Target, a Uma2 family endonuclease from Chromatiaceae: MSSLTQPQPVRAPRPASPAEIARARLRRQPFPPDATIGIPFYDDEFDMAQTQAHSAMIRDLGQFLDRLADWTGLQVLSDNPVWYWVQEDDQQRILYPDFALADTRFIERVMATDLRLALEVVSTERPEKERKDSVRMRDRNAANGVPEFALLYPDLDDSRALRWFWLDEDDGRYREARLPADRRFRSQAVPGLELEALEPDQWRFGRKARLWYRGQRITSAEEEARRADLEASRADLEASRAGQEASRAEAAEAENARLRALLRQAGLE

Starting design, a 76-residue minibinder: MELFYELLAELTDEQRDDMVRMLDYTVANMAKSSDEKIKEQIRKFAEWNGVELSDELIEEILELIKKLIKEEEAKQ

Co-folded model of the target and the binder:
Amino acid sequence: MSSLTQPQPVRAPRPASPAEIARARLRRQPFPPDATIGIPFYDDEFDMAQTQAHSAMIRDLGQFLDRLADWTGLQVLSDNPVWYWVQEDDQQRILYPDFALADTRFIERVMATDLRLALEVVSTERPEKERKDSVRMRDRNAANGVPEFALLYPDLDDSRALRWFWLDEDDGRYREARLPADRRFRSQAVPGLELEALEPDQWRFGRKARLWYRGQRITSAEEEARRADLEASRADLEASRAGQEASRAEAAEAENARLRALLRQAGLE
Amino acid sequence: MELFYELLAELTDEQRDDMVRMLDYTVANMAKSSDEKIKEQIRKFAEWNGVELSDELIEEILELIKKLIKEEEAKQ
């Protein structure tokens, strides 16, 4: 049955997107048999003491992304299990991205194909291991069709701050974005979200990046509470100083009146 | 705490933001650190912001941080 509309010049079926491929594979394979498939979740064989800017950045990002979730309705995943299709062996695995944003209502299982954005905070203790782990997570997110991916580098001695990747769906690979002139990478997968790579002279206290949503810097609830406490303390100090100034002015006026009375009394002599 | 509130009133908005970040970073990441390690962070704040801190003011900020660490531990 032909239509009166102009026929399309190309009839070839489009190639399946990376997300479509991964979703089909996740549906066809049995889930792993139990929750122990991953490595031990918090095996703290590493020295977790003295951390590192890494822990500070993890803490900041978690709080910032929680605020973003409140505004967008997206689900934030922080070191939560996510089911990935692992292209290398055609198996599904539970992996634990440091952070991810999912376009889902909360469900029993989050699949990597549900993610809009994944973020990894890079550990720099062993550069070869760090690069291997970072590349592996990047490639696995790409294979599952995750539109955007970010690497954050917390160590103040590392000259890198933030690397931003977007998925080229034509070849299923990430492309690295160039740092924009205003240093803000703009998410297409989460409209309104921007990640700013701070200038090196602004790097301190574990922070090398800022997050923005719709033109507003994202802050944590802890920062907001502390700022409010400091403002209240400052206001109390100002009120105390104003009271001291008023007391000094009153004393000076009383002294002036007393001196004028003394001068008048002497002049009457 | 009198010296600390006097410092706070004299800081710029950016310097107060740095103070907030130093306090929160130290509470979260240095709760088990020695007093001297925490004082090193306070001195870094001073260096980065171009302010001078007397030894007495450093002690006031240290005591504030220790109070905040205690409060954070009580929430857990």
């Amino acid at each position: 049955m032909s239509s009166l509309t102009q026929p399309q010049p190309v009839r070839a079926p489009r190639p399946a997107s990376p997300a479509e491929i991964a979703r089909a594979r996740l549906r066809r394979q049995p889930f792993p048999p139990d929750a122990t498939i991953g490595i031990p979740f918090y095996d703290d064989e590493f020295d977790m003491a003295q951390t590192q800017a890494h822990s500070a950045m993890i803490r900041d990002l978690g709080q910032f992304l929680d605020r973003l979730a409140d505004w967008t309705g997206l689900q934030v995943l922080s070191d939560n299990p996510v089911w990935y299709w692992v292209q290398e062996d055609d198996q599904q695995r539970i992996l634990y991205p440091d952070f991810a944003l999912a376009d889902t209502r909360f469900i029993e299982r989050v699949m990597a194909t549900d993610l809009r954005l994944a973020l990894e905070v890079v550990s720099t203790e062993r550069p070869e291991k760090e690069r291997k782990d970072s590349v592996r997570m990047r490639d696995r997110n790409a294979a599952n069709g995750v539109p955007e991916f970010a690497l954050l580098y917390p160590d103040l001695d590392d000259s890198r701050a933030l690397r931003w990747f977007w998925l080229d769906e034509d070849d299923g690979r990430y492309r690295e974005a160039r740092l924009p002139a205003d240093r803000r990478f703009r998410s297409q997968a989460v409209p309104g979200l921007e990640l700013e790579a701070l200038e090196p002279d602004q790097w301190r206290f574990g922070r090398k990046a800022r997050l923005w949503y719709r033109g507003q810097r994202i802050t944590s609830a802890e920062e907001e509470a502390r700022r409010a406490d400091l403002e209240a303390s400052r206001a109390d100090l100002e009120a105390s100083r104003a009271g001291q100034e008023a007391s000094r002015a009153e004393a000076a006026e009383a002294e002036n009146a007393r001196l004028r009375a003394l001068l008048r009394q002497a002049g009457l002599e | 705490m009198e010296l600390f509130y006097e410092l706070l009133a004299e800081l710029t908005d950016e310097q107060r933001d740095d103070m907030v970040r130093m306090l929160d970073y130290t509470v979260a990441n240095m709760a088990k650190s020695s007093d001297e390690k925490i004082k090193e962070q306070i001195r870094k704040f001073a260096e980065w912001n171009g302010v001078e801190l007397s030894d007495e003011l450093i002690e006031e900020i240290l005591e504030l941080i220790k109070k905040l660490i205690k409060e954070e531990e009580a929430k857990q």

The site on the target comprised a helical stretch from Glu222 to Arg241, a loop carrying Arg204, Phe205 and Arg207, and a helical patch around Ala56 and Arg59. All structures and binding effects described here came from computation, and none was measured at the bench.

Candidate 1, p.Asp18Tyr/p.Trp48Leu, was predicted to be severely damaging compared with the start, which remained the working design. The binder's Asp18 had formed a salt bridge with target Arg204, while Trp48 had rested against target Arg204 and Phe205. The variant could not be placed reliably. Losing the charge, the broad aromatic ring or both may have loosened its hold on that loop.

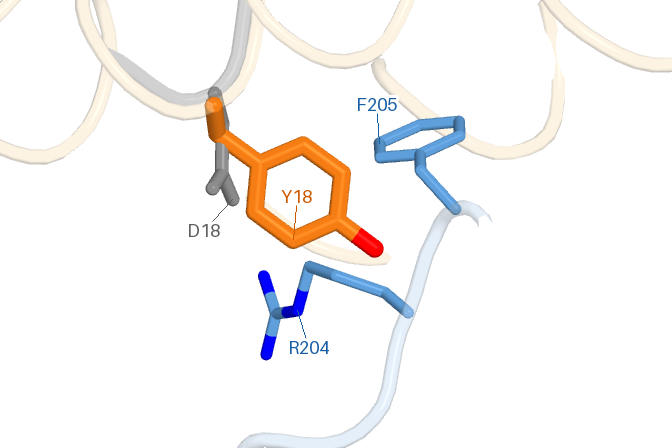
The p.Asp18Tyr swap overlaid on the earlier pose, with the old side chain gray, the new one orange, and target Arg204 and Phe205 blue. Throughout, dashed lines are the polar contacts of just the one model drawn; the discussion ignores those that don't recur across predictions.

With candidate 2, p.Tyr5Trp/p.Leu68Lys, computed binding went down sharply. Tyr5, in the binder's first helix, had touched target Ser233 and Leu237, and Leu68, in its fourth, had lain against target Arg226. No trustworthy complex emerged. Lysine might be repelled by that arginine, though the bulkier tryptophan could also have been responsible.

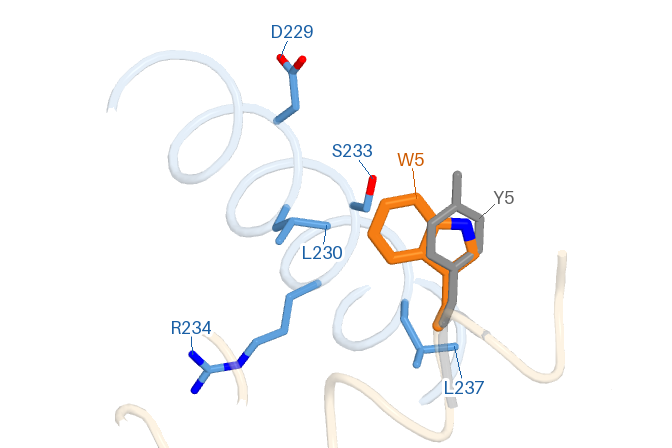
The p.Tyr5Trp swap on the earlier pose, near target Leu230, Ser233 and Leu237.

Candidate 3, p.Val20Arg/p.Trp48Met, was predicted to destabilize the complex greatly. Val20, in the binder's second helix, had nestled among target Glu223, Arg226 and Arg227, where a long, positive side chain would probably be crowded and repelled. Methionine also removed the ring facing the target loop. The new contacts could not be established.

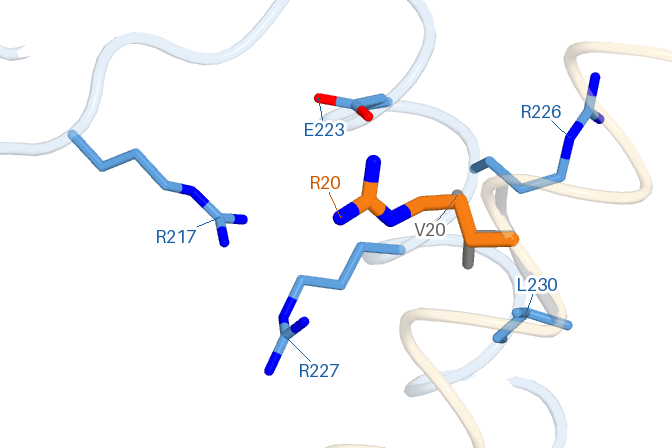
The p.Val20Arg swap on the earlier pose, among target Glu223, Arg226 and Arg227.

Candidate 4, p.Asp18Glu/p.Asp24Asn, was predicted to be very harmful, and its position on the target was uncertain. One swap lengthened the acid paired with target Arg204, and the other neutralized the acid paired with target Arg226. Although both were chemically modest, either could have disturbed a salt bridge that this design relied on.

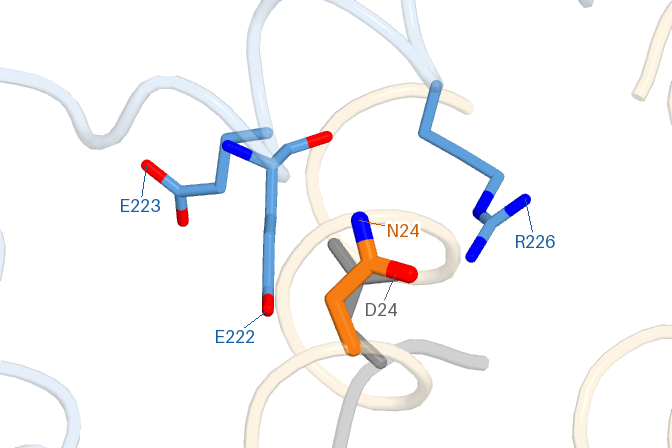
The p.Asp24Asn swap on the earlier pose, beside target Glu222, Glu223 and Arg226.

For candidate 5, p.Arg21Glu/p.Leu64Tyr, computed binding went up sharply. The binder's Arg21 had touched target Phe205 but lay close to the like charge of Arg207. Glu21 instead formed salt bridges with target Arg207 and Arg217, despite nearby Glu223. In the binder's fourth helix, Tyr64 reached target Leu230, whereas leucine had made no lasting contact. Binder Asp24 also switched partners, from target Arg226 to Arg59 and Arg207. Turning repulsion into attraction plausibly helped, but its share could not be separated from the tyrosine's. This became the working design.

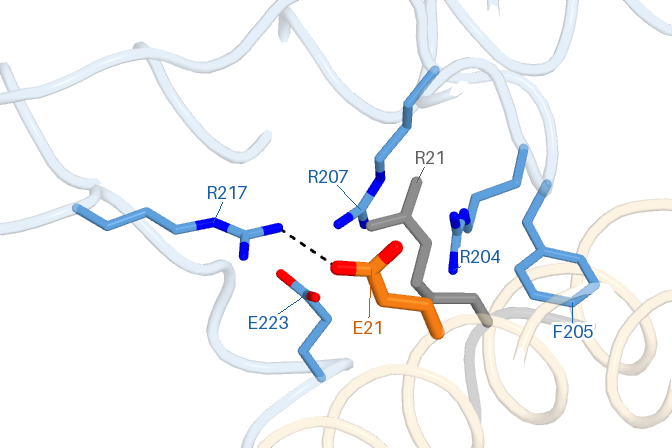
The p.Arg21Glu swap with target Phe205, Arg207, Arg217 and Glu223.

Candidate 6, p.Glu2Asp/p.Glu21Tyr, was predicted to be highly damaging and gave no dependable binding geometry. Tyrosine could not reproduce the salt bridges from binder Glu21 to target Arg207 and Arg217, a likely cost. Shortening binder Glu2 may also have strained its pairing with target Arg241.

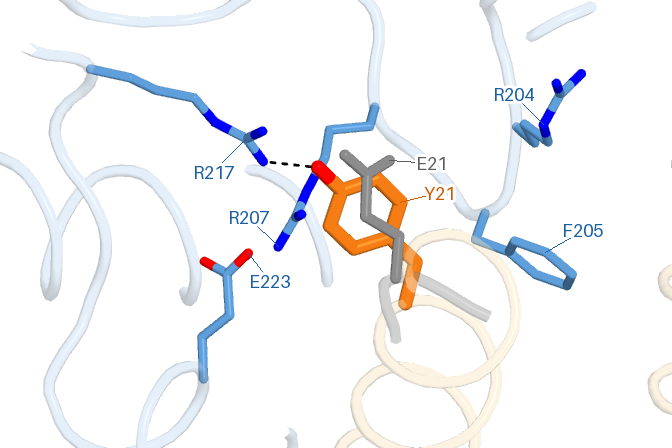
The p.Glu21Tyr swap with target Arg207, Arg217 and Glu223.

Candidate 7, p.Leu8Asn/p.Asp24Glu, was predicted to be helpful, and both swaps were carried forward. Binder Asn8 kept leucine's contact with target Leu230 and added a hydrogen bond to its backbone. The longer Glu24 paired with target Arg226, giving up Arg59 and Arg207 but escaping the like charge of Asp60. Either change could explain the gain. Binder Arg16 also settled against target Leu230.

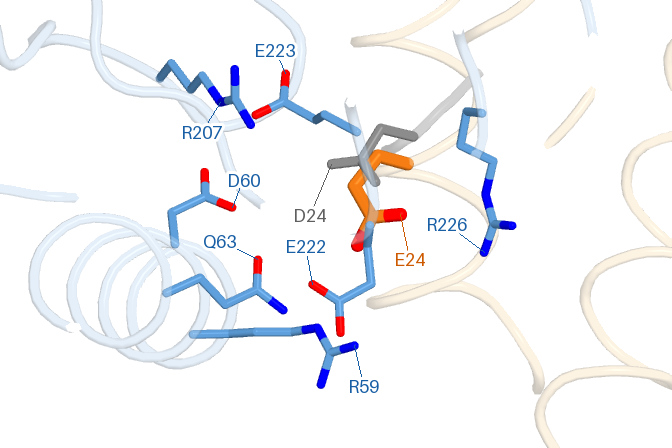
The p.Asp24Glu swap among target Arg59, Asp60, Arg207, Glu223 and Arg226.

Candidate 8, p.Arg16Lys/p.Tyr25Asp, sent computed binding far down. The binder's Tyr25 had covered target Ala56, Phe205 and Gly206, a largely nonpolar patch that would probably suit a small, charged aspartate poorly. Lysine preserved the charge at binder position 16, but without a credible placement its contact with target Leu230 could not be assessed.

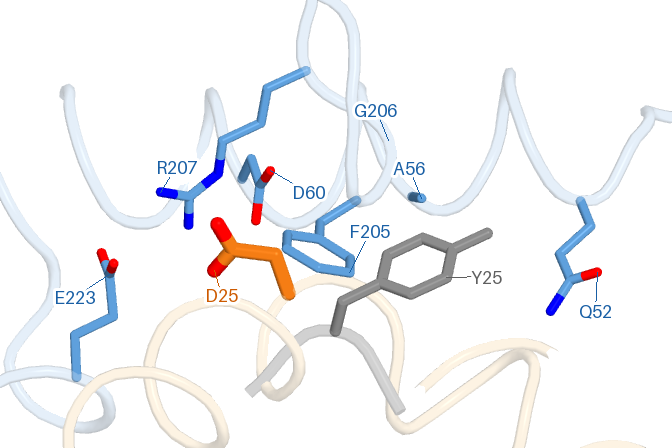
The p.Tyr25Asp swap on the earlier pose, facing target Ala56, Phe205 and Gly206.

Candidate 9, p.Asn8Tyr/p.Trp48Asp, was predicted to destabilize the complex severely. Binder Tyr8 touched target Leu230 and Glu231 but lacked asparagine's hydrogen bond. Asp48 formed a salt bridge with target Arg204, replacing tryptophan's packing against Asp201 and Arg204. The new contacts apparently did not make up for those lost.

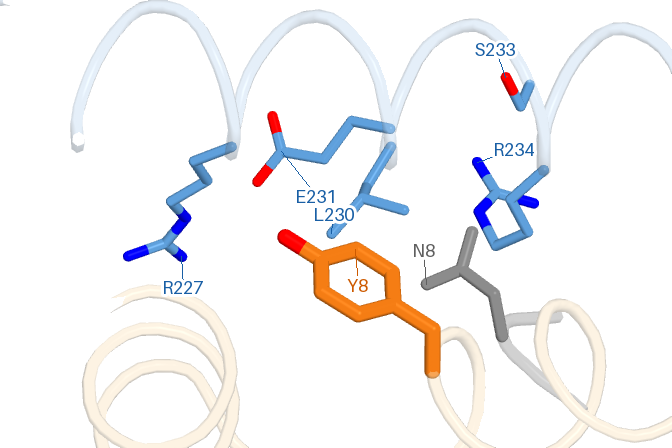
The p.Asn8Tyr swap beside target Leu230, Glu231 and Arg234.

In candidate 10, p.Arg16Leu/p.Asn29Phe was predicted to be harmful. Binder Leu16 lay against target Arg227 and Leu230, without arginine's like charge near Arg234. Phe29 kept the backbone hydrogen bond to target Gln52 and spread from Ala56 onto Gln52, Ser55 and Arg59. Binder Glu72 lost its salt bridge to target Arg226, but otherwise the contacts offered little explanation.

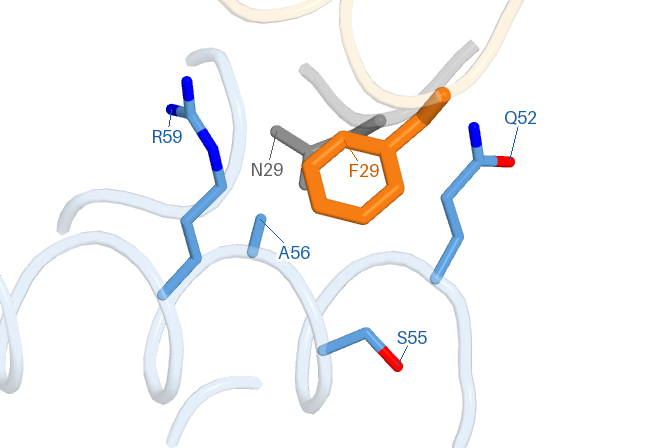
The p.Asn29Phe swap with target Gln52, Ser55, Ala56 and Arg59.

With candidate 11, p.Phe4Leu/p.Tyr5Phe, computed binding went down. Binder Leu4 still met target Leu230, and Phe5 touched it as well as Ser233. However, binder Asn8 lost its hydrogen bond to that leucine, and Arg16 lost contact with it, suggesting that the altered first helix sat less favorably.

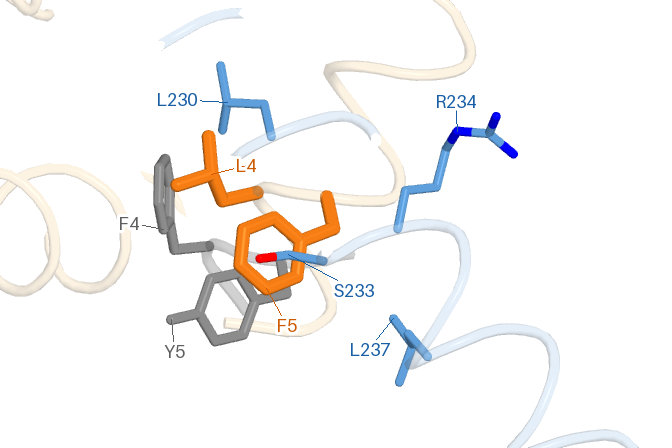
The p.Phe4Leu/p.Tyr5Phe swaps near target Leu230, Ser233 and Leu237.

Candidate 12, p.Arg16Leu/p.Glu24Asn, was predicted to be advantageous and became the working design. Binder Leu16 again touched target Arg227 and Leu230 and removed a positive charge near Arg234. That arginine now hydrogen-bonded to the backbone of binder Asn8 and Leu11, while binder Asp13 paired with target Arg227. Asn24 stayed against target Glu223 but gave up the salt bridge to Arg226. Relieved repulsion may have outweighed that loss. Each swap had earlier appeared in a poorer candidate, so the accompanying residues evidently mattered.

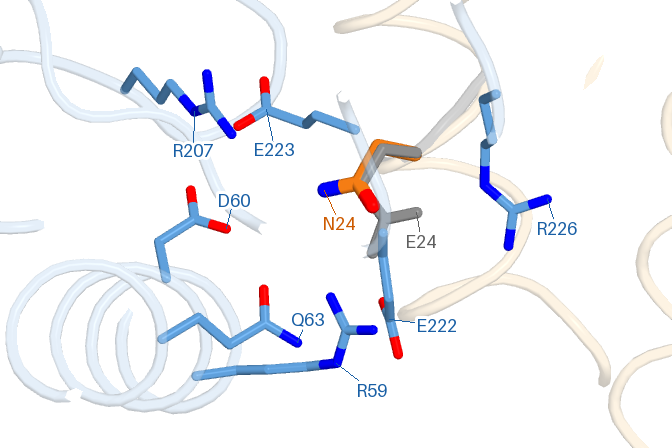
The p.Glu24Asn swap with target Arg59, Glu223 and Arg226.

Candidate 13, p.Asn8Leu/p.Tyr25Phe, was predicted to destabilize the complex. Binder Leu8 leaned on target Leu230 and Arg234 but lost the hydrogen bond to the Leu230 backbone. Phe25 retained target Ala56 and Phe205 but, lacking the hydroxyl, no longer reached Gly206. Binder Val27 and Glu72 also let go of target Arg226. Any of these losses could have contributed.

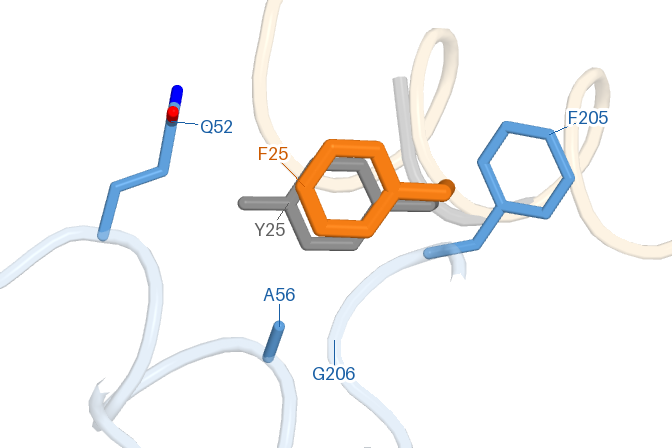
The p.Tyr25Phe swap with target Gln52, Ala56, Phe205 and Gly206.

Candidate 14, p.Asn8Leu/p.Ala28Gly, was predicted to be tolerated, with essentially no change, and was not kept. Binder Leu8 behaved as before, Gly28 nearly lost alanine's contact with target Arg59, and Asp13 gained a salt bridge to target Arg234. This hinted that p.Tyr25Phe had been the costlier swap in candidate 13, although it was never tested alone.

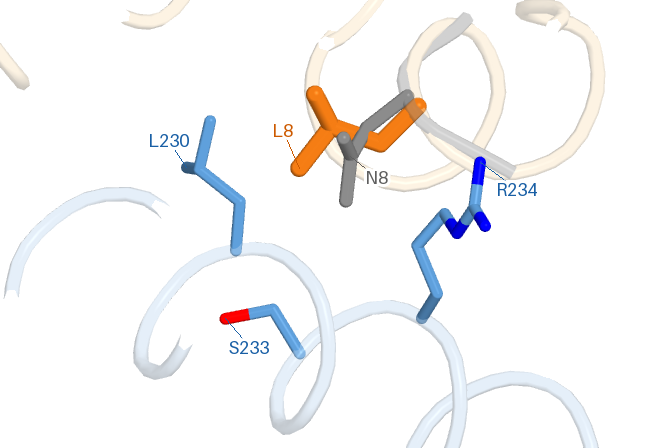
The p.Asn8Leu swap beside target Leu230, Ser233 and Arg234.

Candidate 15, p.Lys44Thr/p.Phe45Trp, left computed binding about level and was set aside. In the binder's third helix, Thr44 kept lysine's contact with target Phe205 and added Arg204. Trp45, like the phenylalanine before it, only grazed target Phe205, which may explain why the extra bulk mattered little.

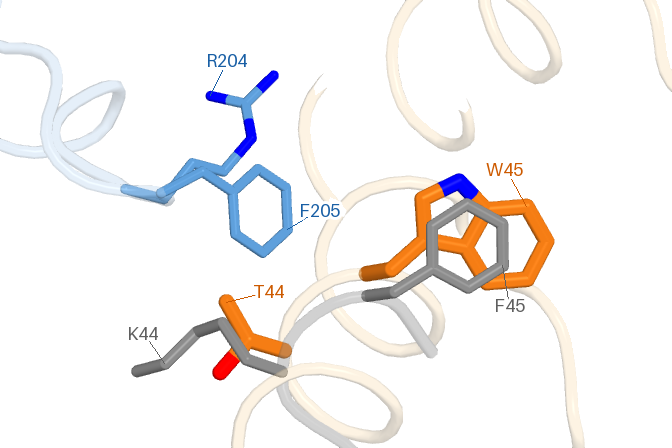
The p.Lys44Thr/p.Phe45Trp swaps near target Arg204 and Phe205.

The best design overall was candidate 12, predicted to bind far better than the start and differing from it by p.Leu8Asn/p.Arg16Leu/p.Arg21Glu/p.Asp24Asn/p.Leu64Tyr.

Its sequence: MELFYELNAELTDEQLDDMVEMLNYTVANMAKSSDEKIKEQIRKFAEWNGVELSDELIEEILEYIKKLIKEEEAKQ

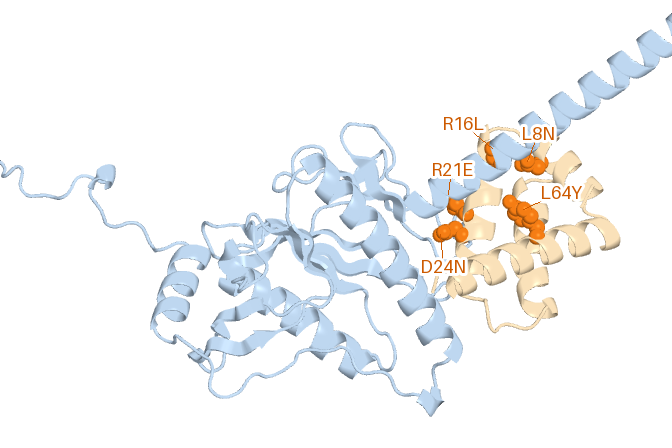
The whole final complex, with the target pale blue, the binder pale orange and the side chains that differ from the start as orange spheres.

Taken together, the predictions favored a binder whose second helix met the target's arginines with acids: Glu21 for Arg207 and Arg217, Asp18 for Arg204, and Asp13 and Asp17 for Arg227. Around target Leu230, the preferred design supplied packing from Phe4, Leu16 and Tyr64, plus a hydrogen bond from Asn8, although leucine there was tolerated in one pairing. It also kept a compact Val20 against the target helix, and the aromatic Tyr25 and Trp48 against the loop around target Phe205. Binder position 24 did not need a charge in the final setting, and positions 28, 44 and 45 accepted the swaps tried.

Because all swaps came in pairs, the cautions for single positions remained inferences. The predictions argued against positive side chains at binder positions 20, 21 and 68, which faced target arginines, against a bulky ring at 29, and against replacing Tyr5, Asp18, Tyr25 or Trp48.